An aspartate stands between a phenylalanine and a valine on one strand of this target, a single acidic group in a largely greasy stretch. Any binder that settles here has to satisfy that charge while also covering the hydrophobic surface around it. The target is an esterase from Photobacterium, an enzyme of the class that cleaves ester bonds, and the sequence shown may be only one domain of it.

Target sequence: MPLDPTQKNYDPARMIVHENMHIPQLGRKRHVRVYLPANYDRSSQQFPVMYMHDGQNVFEPELCIAGASWQVAEQLDELQAKGESKGFIVVAIDCSPLRGHLGRRDEYSPWTFAPPAVLANWEQAIEPQGGDGDAYCDFIVQTLKPYIDSHYRTLPERESTIIAGSSMGGFISLYAALRYQDTFSKAGVFSPAFWFAAKEMRTFIEQACIERPIEIYMDIGTHETSDPAIDGFPALYHELAVEFAGILNRKSCQLKCHFDVDNGGIHSESAWANRFLTMVEKFNLD

The binder is a minibinder of 65 residues, built mostly from helices.

Starting binder sequence: MRNFDLSIEEFREFLSDLLEEAGEDIEDYTPEQIEKMRLIYKMSENFFKNKSDEEILDTLLAIVR

Folding the sequences together gives this model.
């Protein structure tokens, strides 16, 4: 059956919403959505865990601005029904609702926004934003993961732990994987917003010591934009993605970036849904 | 000066020349890898326009290997 990102077709009994979970590192609260694999109640099996940003976009089309979700639950259910997966737990963290959408960018970067020349006069570059990314990643590693590992049957080791997201969620996923190598062995970096702090990210990767094997799935569409009024935005998106894919693959023999280009691809959940299982396949988490 | 919008035939010739100078053979790469490099080359004109042929090749190979 073709994927239909405007539809929801998974068993609601396997979706647990932890409303207003406390984020002590930021003094904030957040909805955290946990998806359980189809065989969770029928065995004592432990499962790998995927942490996803923008939890409001992961499962529920009606919660998404464009009316389309990643359809993660349906795709993982299908993969499992075909015998191609033993199951995954997905922990989806809603983005910050604060500051008229700037809160998402506040948390999805450890650095403040450093607009490149293409974005110099962009109205969305006026307000200071970013800088909370370390506290946000500390929440995931020091608070959320211990809670999830103690309340659900997880495989807690790094080899079974993925972090993933799109746009700024892709940006922070890459950061988290390199910053917390003892926690995450794999990152999904969809349509990453490197334009937010490209210089800072280059310096961070250059200075990082890669101590453990890390796999990155990264992709980019050729028609990506966060504002169609900015003529150079698609080039900004995909040229930075090309640059960083090269940087990552030259960095260390322990760091591998699987990079895909989606010709004609746009900046949308429906596009990311179509590539979600490609990431899962690259990571070989059977 | 440099044309980044090469046909697959033009790009294969360009790439083959670069690989030969690096001691490599274009036949070690699949058609899918070559088309991927061509698309990356085409879409990255601003990134590549001030780079040497060696730097361009290093980036393309880093990405597809």
């Amino acid at each position: 059956m073709p994927l239909d990102p405007t539809q929801k077709n998974y068993d609601p009994a396997r979706m647990i919403v932890h409303e207003n979970m406390h984020i002590p590192q930021l003094g904030r609260k957040r909805h955290v959505r946990v998806y359980l694999p189809a065989n969770y109640d029928r065995s004592s099996q432990q499962f790998p865990v995927m942490y996803m940003h923008d939890g409001q976009n992961v499962f529920e089309p009606e919660l998404c601005i464009a009316g389309a979700s990643w359809q993660v639950a349906e795709q993982l259910d299908e993969l499992q029904a075909k015998g191609e997966s033993k199951g995954f737990i997905v922990v989806a963290i809603d983005c910050s609702p604060l500051r008229g959408h700037l809160g998402r960018r506040d948390e999805y970067s450890p650095w403040t926004f450093a607009p490149p020349a293409v974005l110099a006069n962009w109205e969305q570059a006026i307000e200071p934003q970013g800088g909370d990314g370390d506290a946000y990643c500390d929440f995931i590693v020091q608070t959320l993961k211990p809670y999830i590992d103690s309340h659900y049957r997880t495989l807690p080791e790094r080899e079974s732990t993925i972090i993933a997201g799109s746009s700024m969620g892709g940006f922070i996923s890459l950061y988290a994987a390199l910053r917390y190598q003892d926690t995450f062995s794999k990152a999904g970096v969809f349509s990453p917003a490197f334009w937010f702090a490209a210089k800072e990210m280059r310096t961070f990767i250059e200075q990082a010591c890669i101590e453990r094997p890390i796999e990155i799935y990264m992709d980019i569409g050729t028609h990506e934009t966060s504002d169609p009024a900015i003529d150079g935005f698609p080039a900004l998106y995909h040229e930075l993605a090309v640059e960083f894919a090269g940087i990552l693959n030259r960095k260390s023999c322990q760091l591998k970036c699987h990079f895909d280009v989606d010709n004609g691809g746009i900046h949308s959940e429906s596009a990311w849904a179509n590539r979600f299982l490609t990431m899962v396949e690259k990571f070989n988490l059977d | 000066m440099r044309n980044f919008d090469l046909s697959i035939e033009e790009f294969r010739e360009f790439l083959s020349d670069l690989l030969e100078e690096a001691g490599e053979d274009i036949e070690d790469y699949t058609p899918e890898q070559i088309e991927k490099m061509r698309l990356i080359y085409k879409m990255s004109e601003n990134f590549f326009k001030n780079k040497s042929d060696e730097e361009i090749l290093d980036t393309l190979l880093a990405i597809v290997r």

The aspartate is Asp260 of the target, with Phe259 and Val261 beside it. Next to this strand lies a target helix that offers His238, Glu239, Val242, Glu243, Ala245, Gly246 and Asn249. The binder's second helix supplies most of the contacts. The side chain of Lys36 forms a salt bridge with Asp260 and hydrogen-bonds to the backbone of Phe259. Leu39 rests against Val261 and Asn263, Ile40 against Val242, Phe259 and Val261, and Met43 against His238 and Val261. Asn46 and Phe47 meet Glu239, and Phe47 also touches Glu243. From the third helix, Ile63 fills in against Val242, Ala245 and Phe259, while the backbones of Ala62 and Arg65 hydrogen-bond to Asn249 and Lys256.

The structures and the effects on binding described here are all a prediction model's reasonable guesses, not measurements. Each variant is compared with the best design so far, called the template, which at first is the starting design.

The first variant carries I8L, on the binder's first helix. The mutation is predicted to be harmless, with affinity about the same, and the template stays as it is. Neither Ile8 nor Leu8 has a lasting contact with the target. The two side chains are also alike in size and greasiness, which probably explains why so little changes.

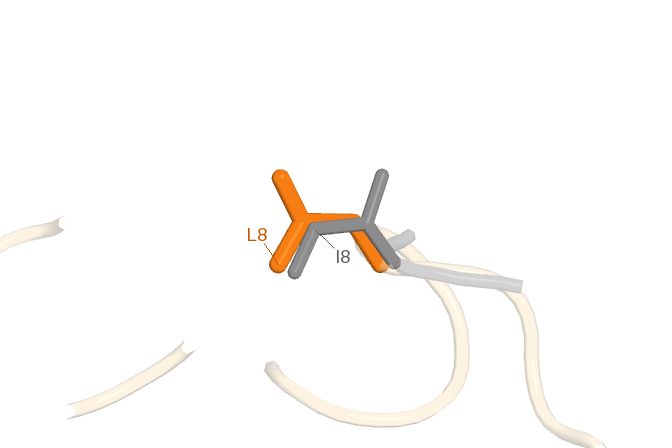
Close-up of I8L, with the old side chain in gray and the new one in orange; the target, blue in these views, has no residue close enough to be drawn. Here and below, any dashes link polar atoms that lie close in one sampled model; some don't hold up in repeat predictions, and the text doesn't count them.

The next variant, F47H/I63H, places a histidine on each of two binder helices. Together the mutations are expected to reduce affinity severely, and neither is kept. In the template, Phe47 lies along Glu239 and Glu243, and Ile63 sits among Val242, Ala245 and Phe259. The model finds no dependable placement for the variant, so its new contacts cannot be read. Histidine is more polar than either residue it replaces, and that may suit the greasy surroundings of position 63 poorly, but the pair does not show which mutation matters more.

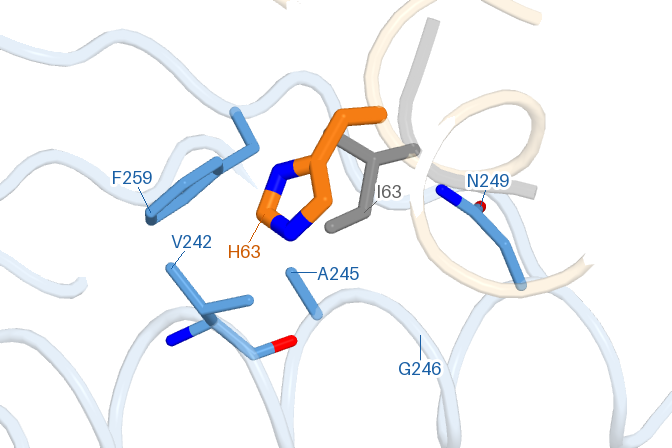
Close-up of I63H, laid onto the earlier design's pose, near Val242, Ala245, Gly246, Asn249 and Phe259 of the target.

S44R/R65Y changes the second helix and the binder's last residue. The combination is computed to be strongly unfavorable, and the template is unchanged. Ser44 only grazes Glu239 and Val242, while Arg65 hydrogen-bonds to Lys256 through its backbone. Again the model cannot settle the variant against the target. One possible reason is the bulk of arginine where a small serine had been, though the shares of the two mutations remain unknown.

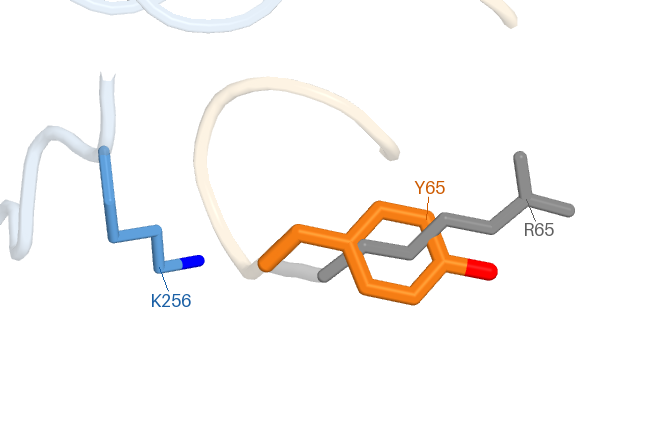
Close-up of R65Y, laid onto the earlier design's pose, near Lys256 of the target.

L60M sits on the third helix. This mutation is predicted to improve binding, so it is carried forward and the template now has Met60. Neither Leu60 nor Met60 has a lasting contact with the target, and Ile40 even loses its contact with Phe259. The contacts therefore do not explain the gain.

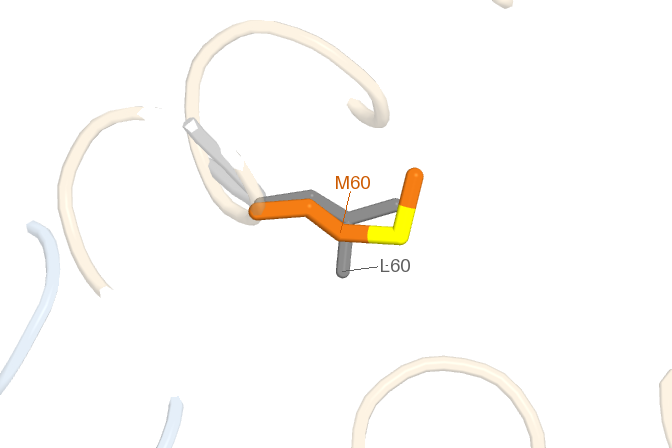
Close-up of L60M, with no target residue close enough to be drawn.

I8L now returns on the Met60 template. Once more it is expected to leave affinity essentially unaltered, and Ile8 stays. The position still has no lasting contact with the target, which fits its indifference to this swap between similar side chains.

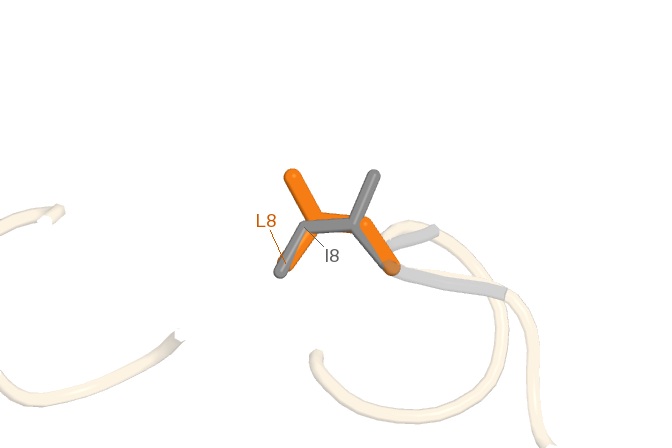
Close-up of I8L on the Met60 template, with no target residue close enough to be drawn.

E45L replaces an acidic residue of the second helix with a greasy one. Predicted affinity is about the same, and the mutation is not adopted. Both Glu45 and Leu45 lie only at the fringe of the target's Glu239. So slight a contact probably leaves the change of charge with little influence.

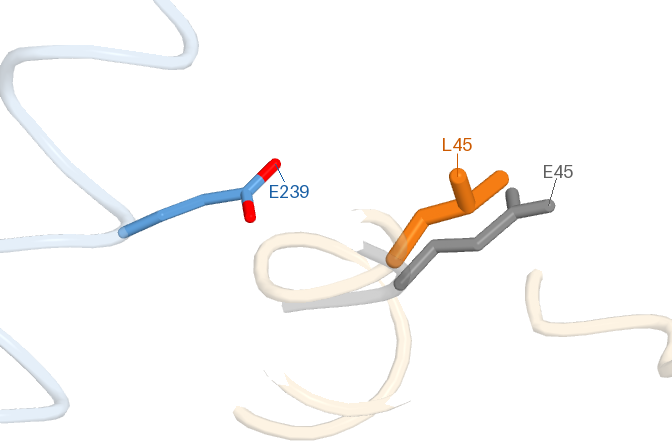
Close-up of E45L beside Glu239 of the target.

I40T/E45L keeps that leucine and adds a threonine one turn earlier on the helix. The pair is predicted to be very harmful, and the template stands. Thr40 still touches Val242, as Ile40 does, but nearby contacts fall away: Met43 loses its backbone hydrogen bond to His238 and its packing on Val261, and Phe47 loses its backbone hydrogen bond to Glu239. Because E45L alone is predicted to be harmless, suspicion falls on I40T, or on the combination. Threonine is smaller and more polar than isoleucine, so it may fill this greasy spot less well.

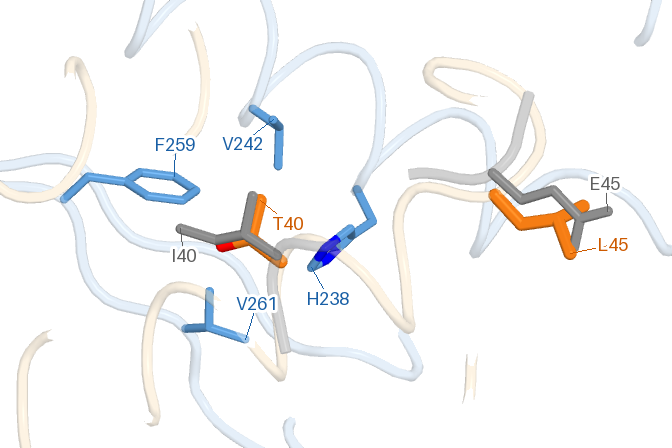
Close-up of I40T and E45L near His238, Val242, Phe259 and Val261 of the target.

E45N/D58E touches the second and third helices. Together the mutations are predicted to impair binding, and neither is retained. Asn45 stays at the edge of Glu239, much as Glu45 does. Glu58 reaches Arg250 more fully than Asp58, and opposite charges should welcome that approach, so the contacts do not account for the loss.

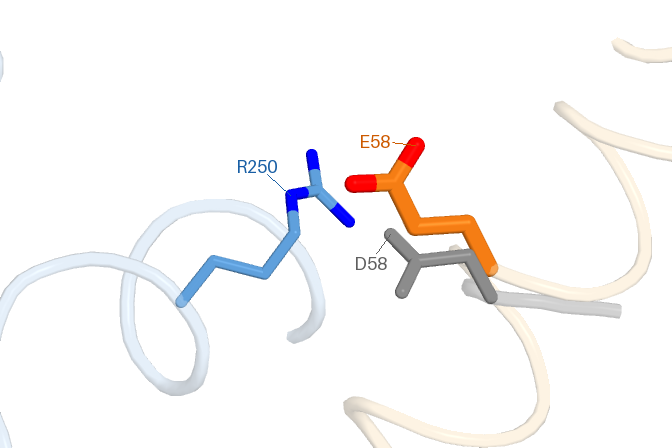
Close-up of D58E beside Arg250 of the target.

L39F/I63V enlarges one greasy side chain and trims another. Predicted affinity is much lower, and the template keeps Leu39 and Ile63. Phe39 holds on to Val261 and Asn263 and adds Thr222, whereas Val63 keeps Ala245 and Phe259 but gives up Val242. Ala62 gains Gly246, yet Lys36 loses its salt bridge with Asp260. That lost charge pairing is a plausible cause, though it cannot be assigned to either mutation.

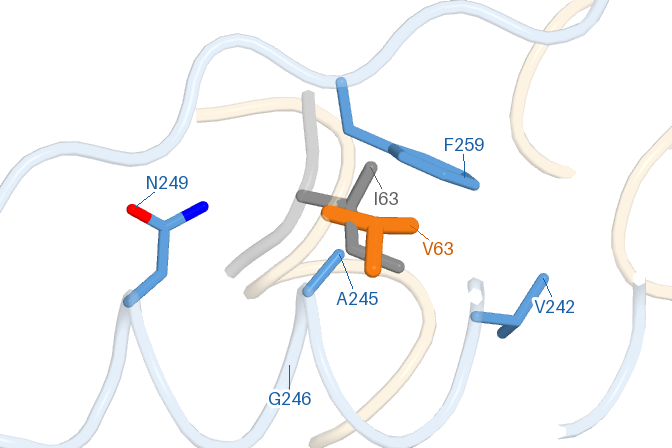
Close-up of I63V near Val242, Ala245, Gly246, Asn249 and Phe259 of the target.

K36H/A62Q alters the residue facing Asp260 and a small residue on the third helix. The two are expected to reduce affinity drastically, and they are dropped. In the template, Lys36 pairs with Asp260 and hydrogen-bonds to the backbone of Phe259, while the backbone of Ala62 hydrogen-bonds to Asn249. The variant has no reliable modelled position. Histidine carries less positive charge than lysine at neutral pH, which may weaken the tie to Asp260, but A62Q could contribute too.

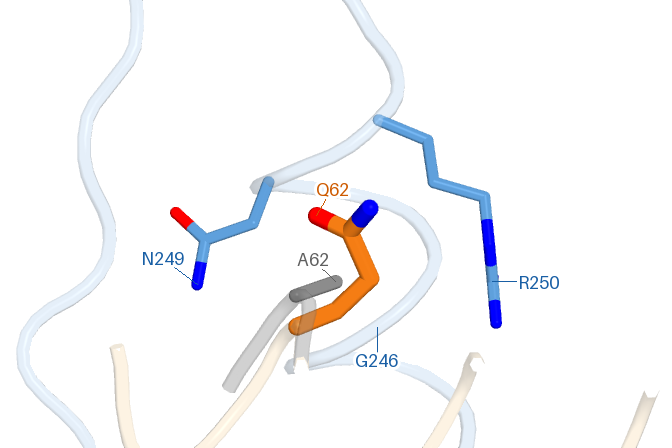
Close-up of A62Q near Gly246, Asn249 and Arg250 of the target.

K36R tests position 36 alone and leaves the positive charge in place. It is computed to be strongly unfavorable, and Lys36 remains. Arg36 still hydrogen-bonds to the backbone of Phe259 but no longer forms the salt bridge with Asp260. Positive charge alone seems not to be enough here; arginine's bulkier head group may fit less well than lysine's.

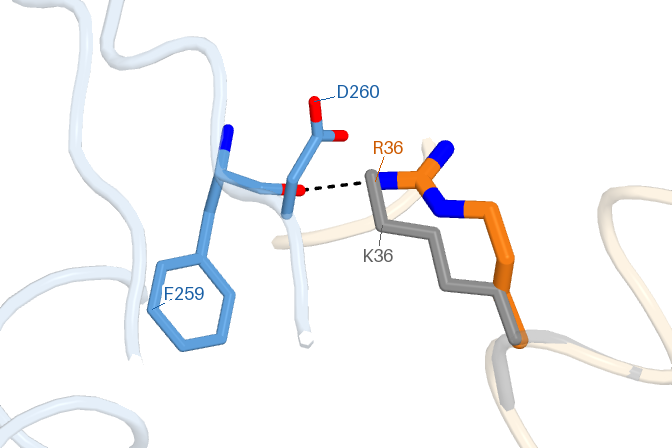
Close-up of K36R near Phe259 and Asp260 of the target.

I63F puts an aromatic ring where Ile63 meets Val242, Ala245 and Phe259. By itself the mutation is predicted to be severely harmful, and it goes no further. The model gives no trustworthy placement to compare. Since phenylalanine is also greasy, its larger size is the likelier difficulty.

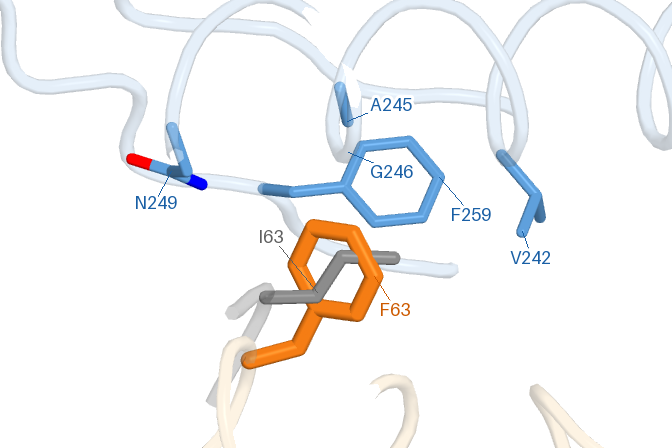
Close-up of I63F near Val242, Ala245, Gly246, Asn249 and Phe259 of the target.

R38S/F47L changes two positions on the second helix. The pair is expected to enhance affinity, and both mutations enter the template. Position 38 has no lasting contact with the target before or after. Leu47 keeps the backbone hydrogen bond to Glu239 and the contact with Glu243, and it adds packing on Glu239 and Val242. A greasy leucine beside Val242 makes chemical sense, but R38S may share the credit.

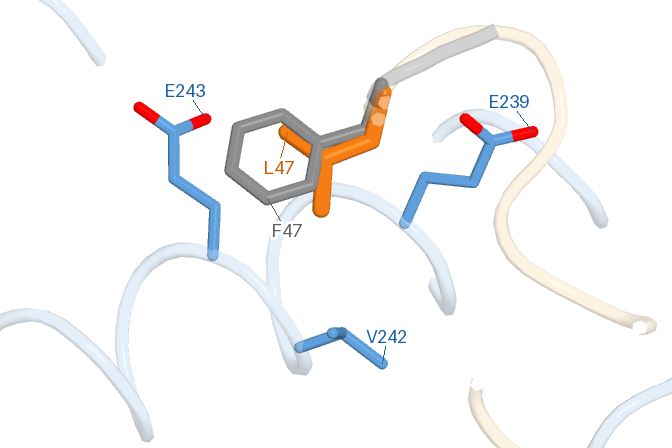
Close-up of F47L near Glu239, Val242 and Glu243 of the target.

M43Y swaps a flexible greasy side chain for an aromatic one with a hydroxyl group. Predicted affinity is higher, and Tyr43 joins the template. Met43 touches Thr222, His238, Val242 and Val261 and has a backbone hydrogen bond to His238; Tyr43 keeps only the packing on Thr222 and His238. Nearby, Asn46 and Leu47 lose hydrogen bonds to Glu239, while the backbone of Glu45 gains one and Ile63 reaches Gly246. With contacts both won and lost, the gain is only partly explained, perhaps by tyrosine's aromatic ring suiting that of His238.

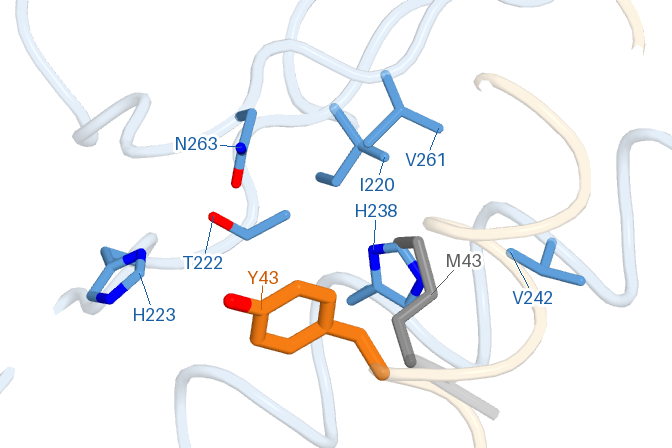
Close-up of M43Y near Ile220, Thr222, His223, His238, Val242, Val261 and Asn263 of the target.

I40T is tried again, now by itself and on the Tyr43 template. It is predicted to be harmful, and Ile40 stays. Thr40 keeps Val242 but loses Phe259, and Ile63 lets go of Val242 and Gly246. The smaller, more polar side chain probably covers this greasy patch less completely.

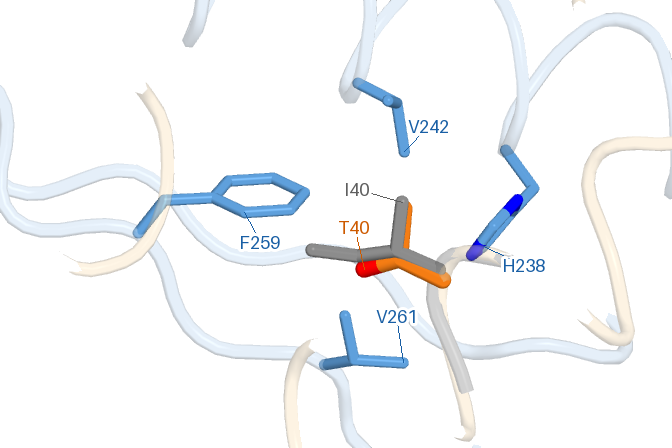
Close-up of I40T near His238, Val242, Phe259 and Val261 of the target.

The best design overall is therefore the M43Y variant, which also carries L60M, R38S and F47L. Its predicted affinity is far higher than that of the starting design, and the model is confident of its interface.

Final binder sequence: MRNFDLSIEEFREFLSDLLEEAGEDIEDYTPEQIEKMSLIYKYSENLFKNKSDEEILDTMLAIVR

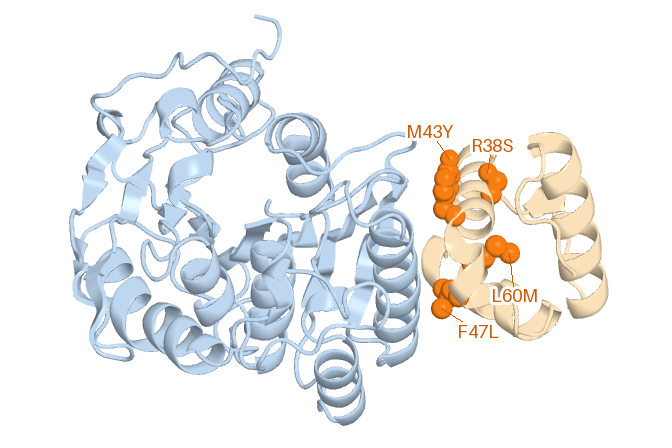
The whole final complex, with the target in pale blue, the binder in pale orange and the side chains that differ from the start as orange spheres.

For this target, the predictions favor a binder that answers Asp260 with a lysine and covers the neighboring surface with well-fitted greasy side chains. Position 36 wants lysine specifically, since even arginine is predicted to cost a great deal. Position 63 favors isoleucine: phenylalanine alone is strongly unfavorable, and histidine and valine fare badly in pairs. Position 40 also favors isoleucine over the smaller, more polar threonine. At position 43, near Thr222 and His238, tyrosine is preferred to methionine.

Other lessons are less certain. Leucine at position 47 looks promising beside Val242 and Glu243, but it arrives together with R38S. Leu39 and Ala62 are best left alone for now, as their replacements have been tried only in harmful pairs. Methionine at position 60 is predicted to help without touching the target, a reminder that visible contacts do not explain everything. Positions 8 and 45 tolerate leucine, so they offer little to gain from that change. Above all, the predictions advise against disturbing the lysine pairing with Asp260, or putting polar or oversized side chains into the greasy patch around Val242 and Phe259.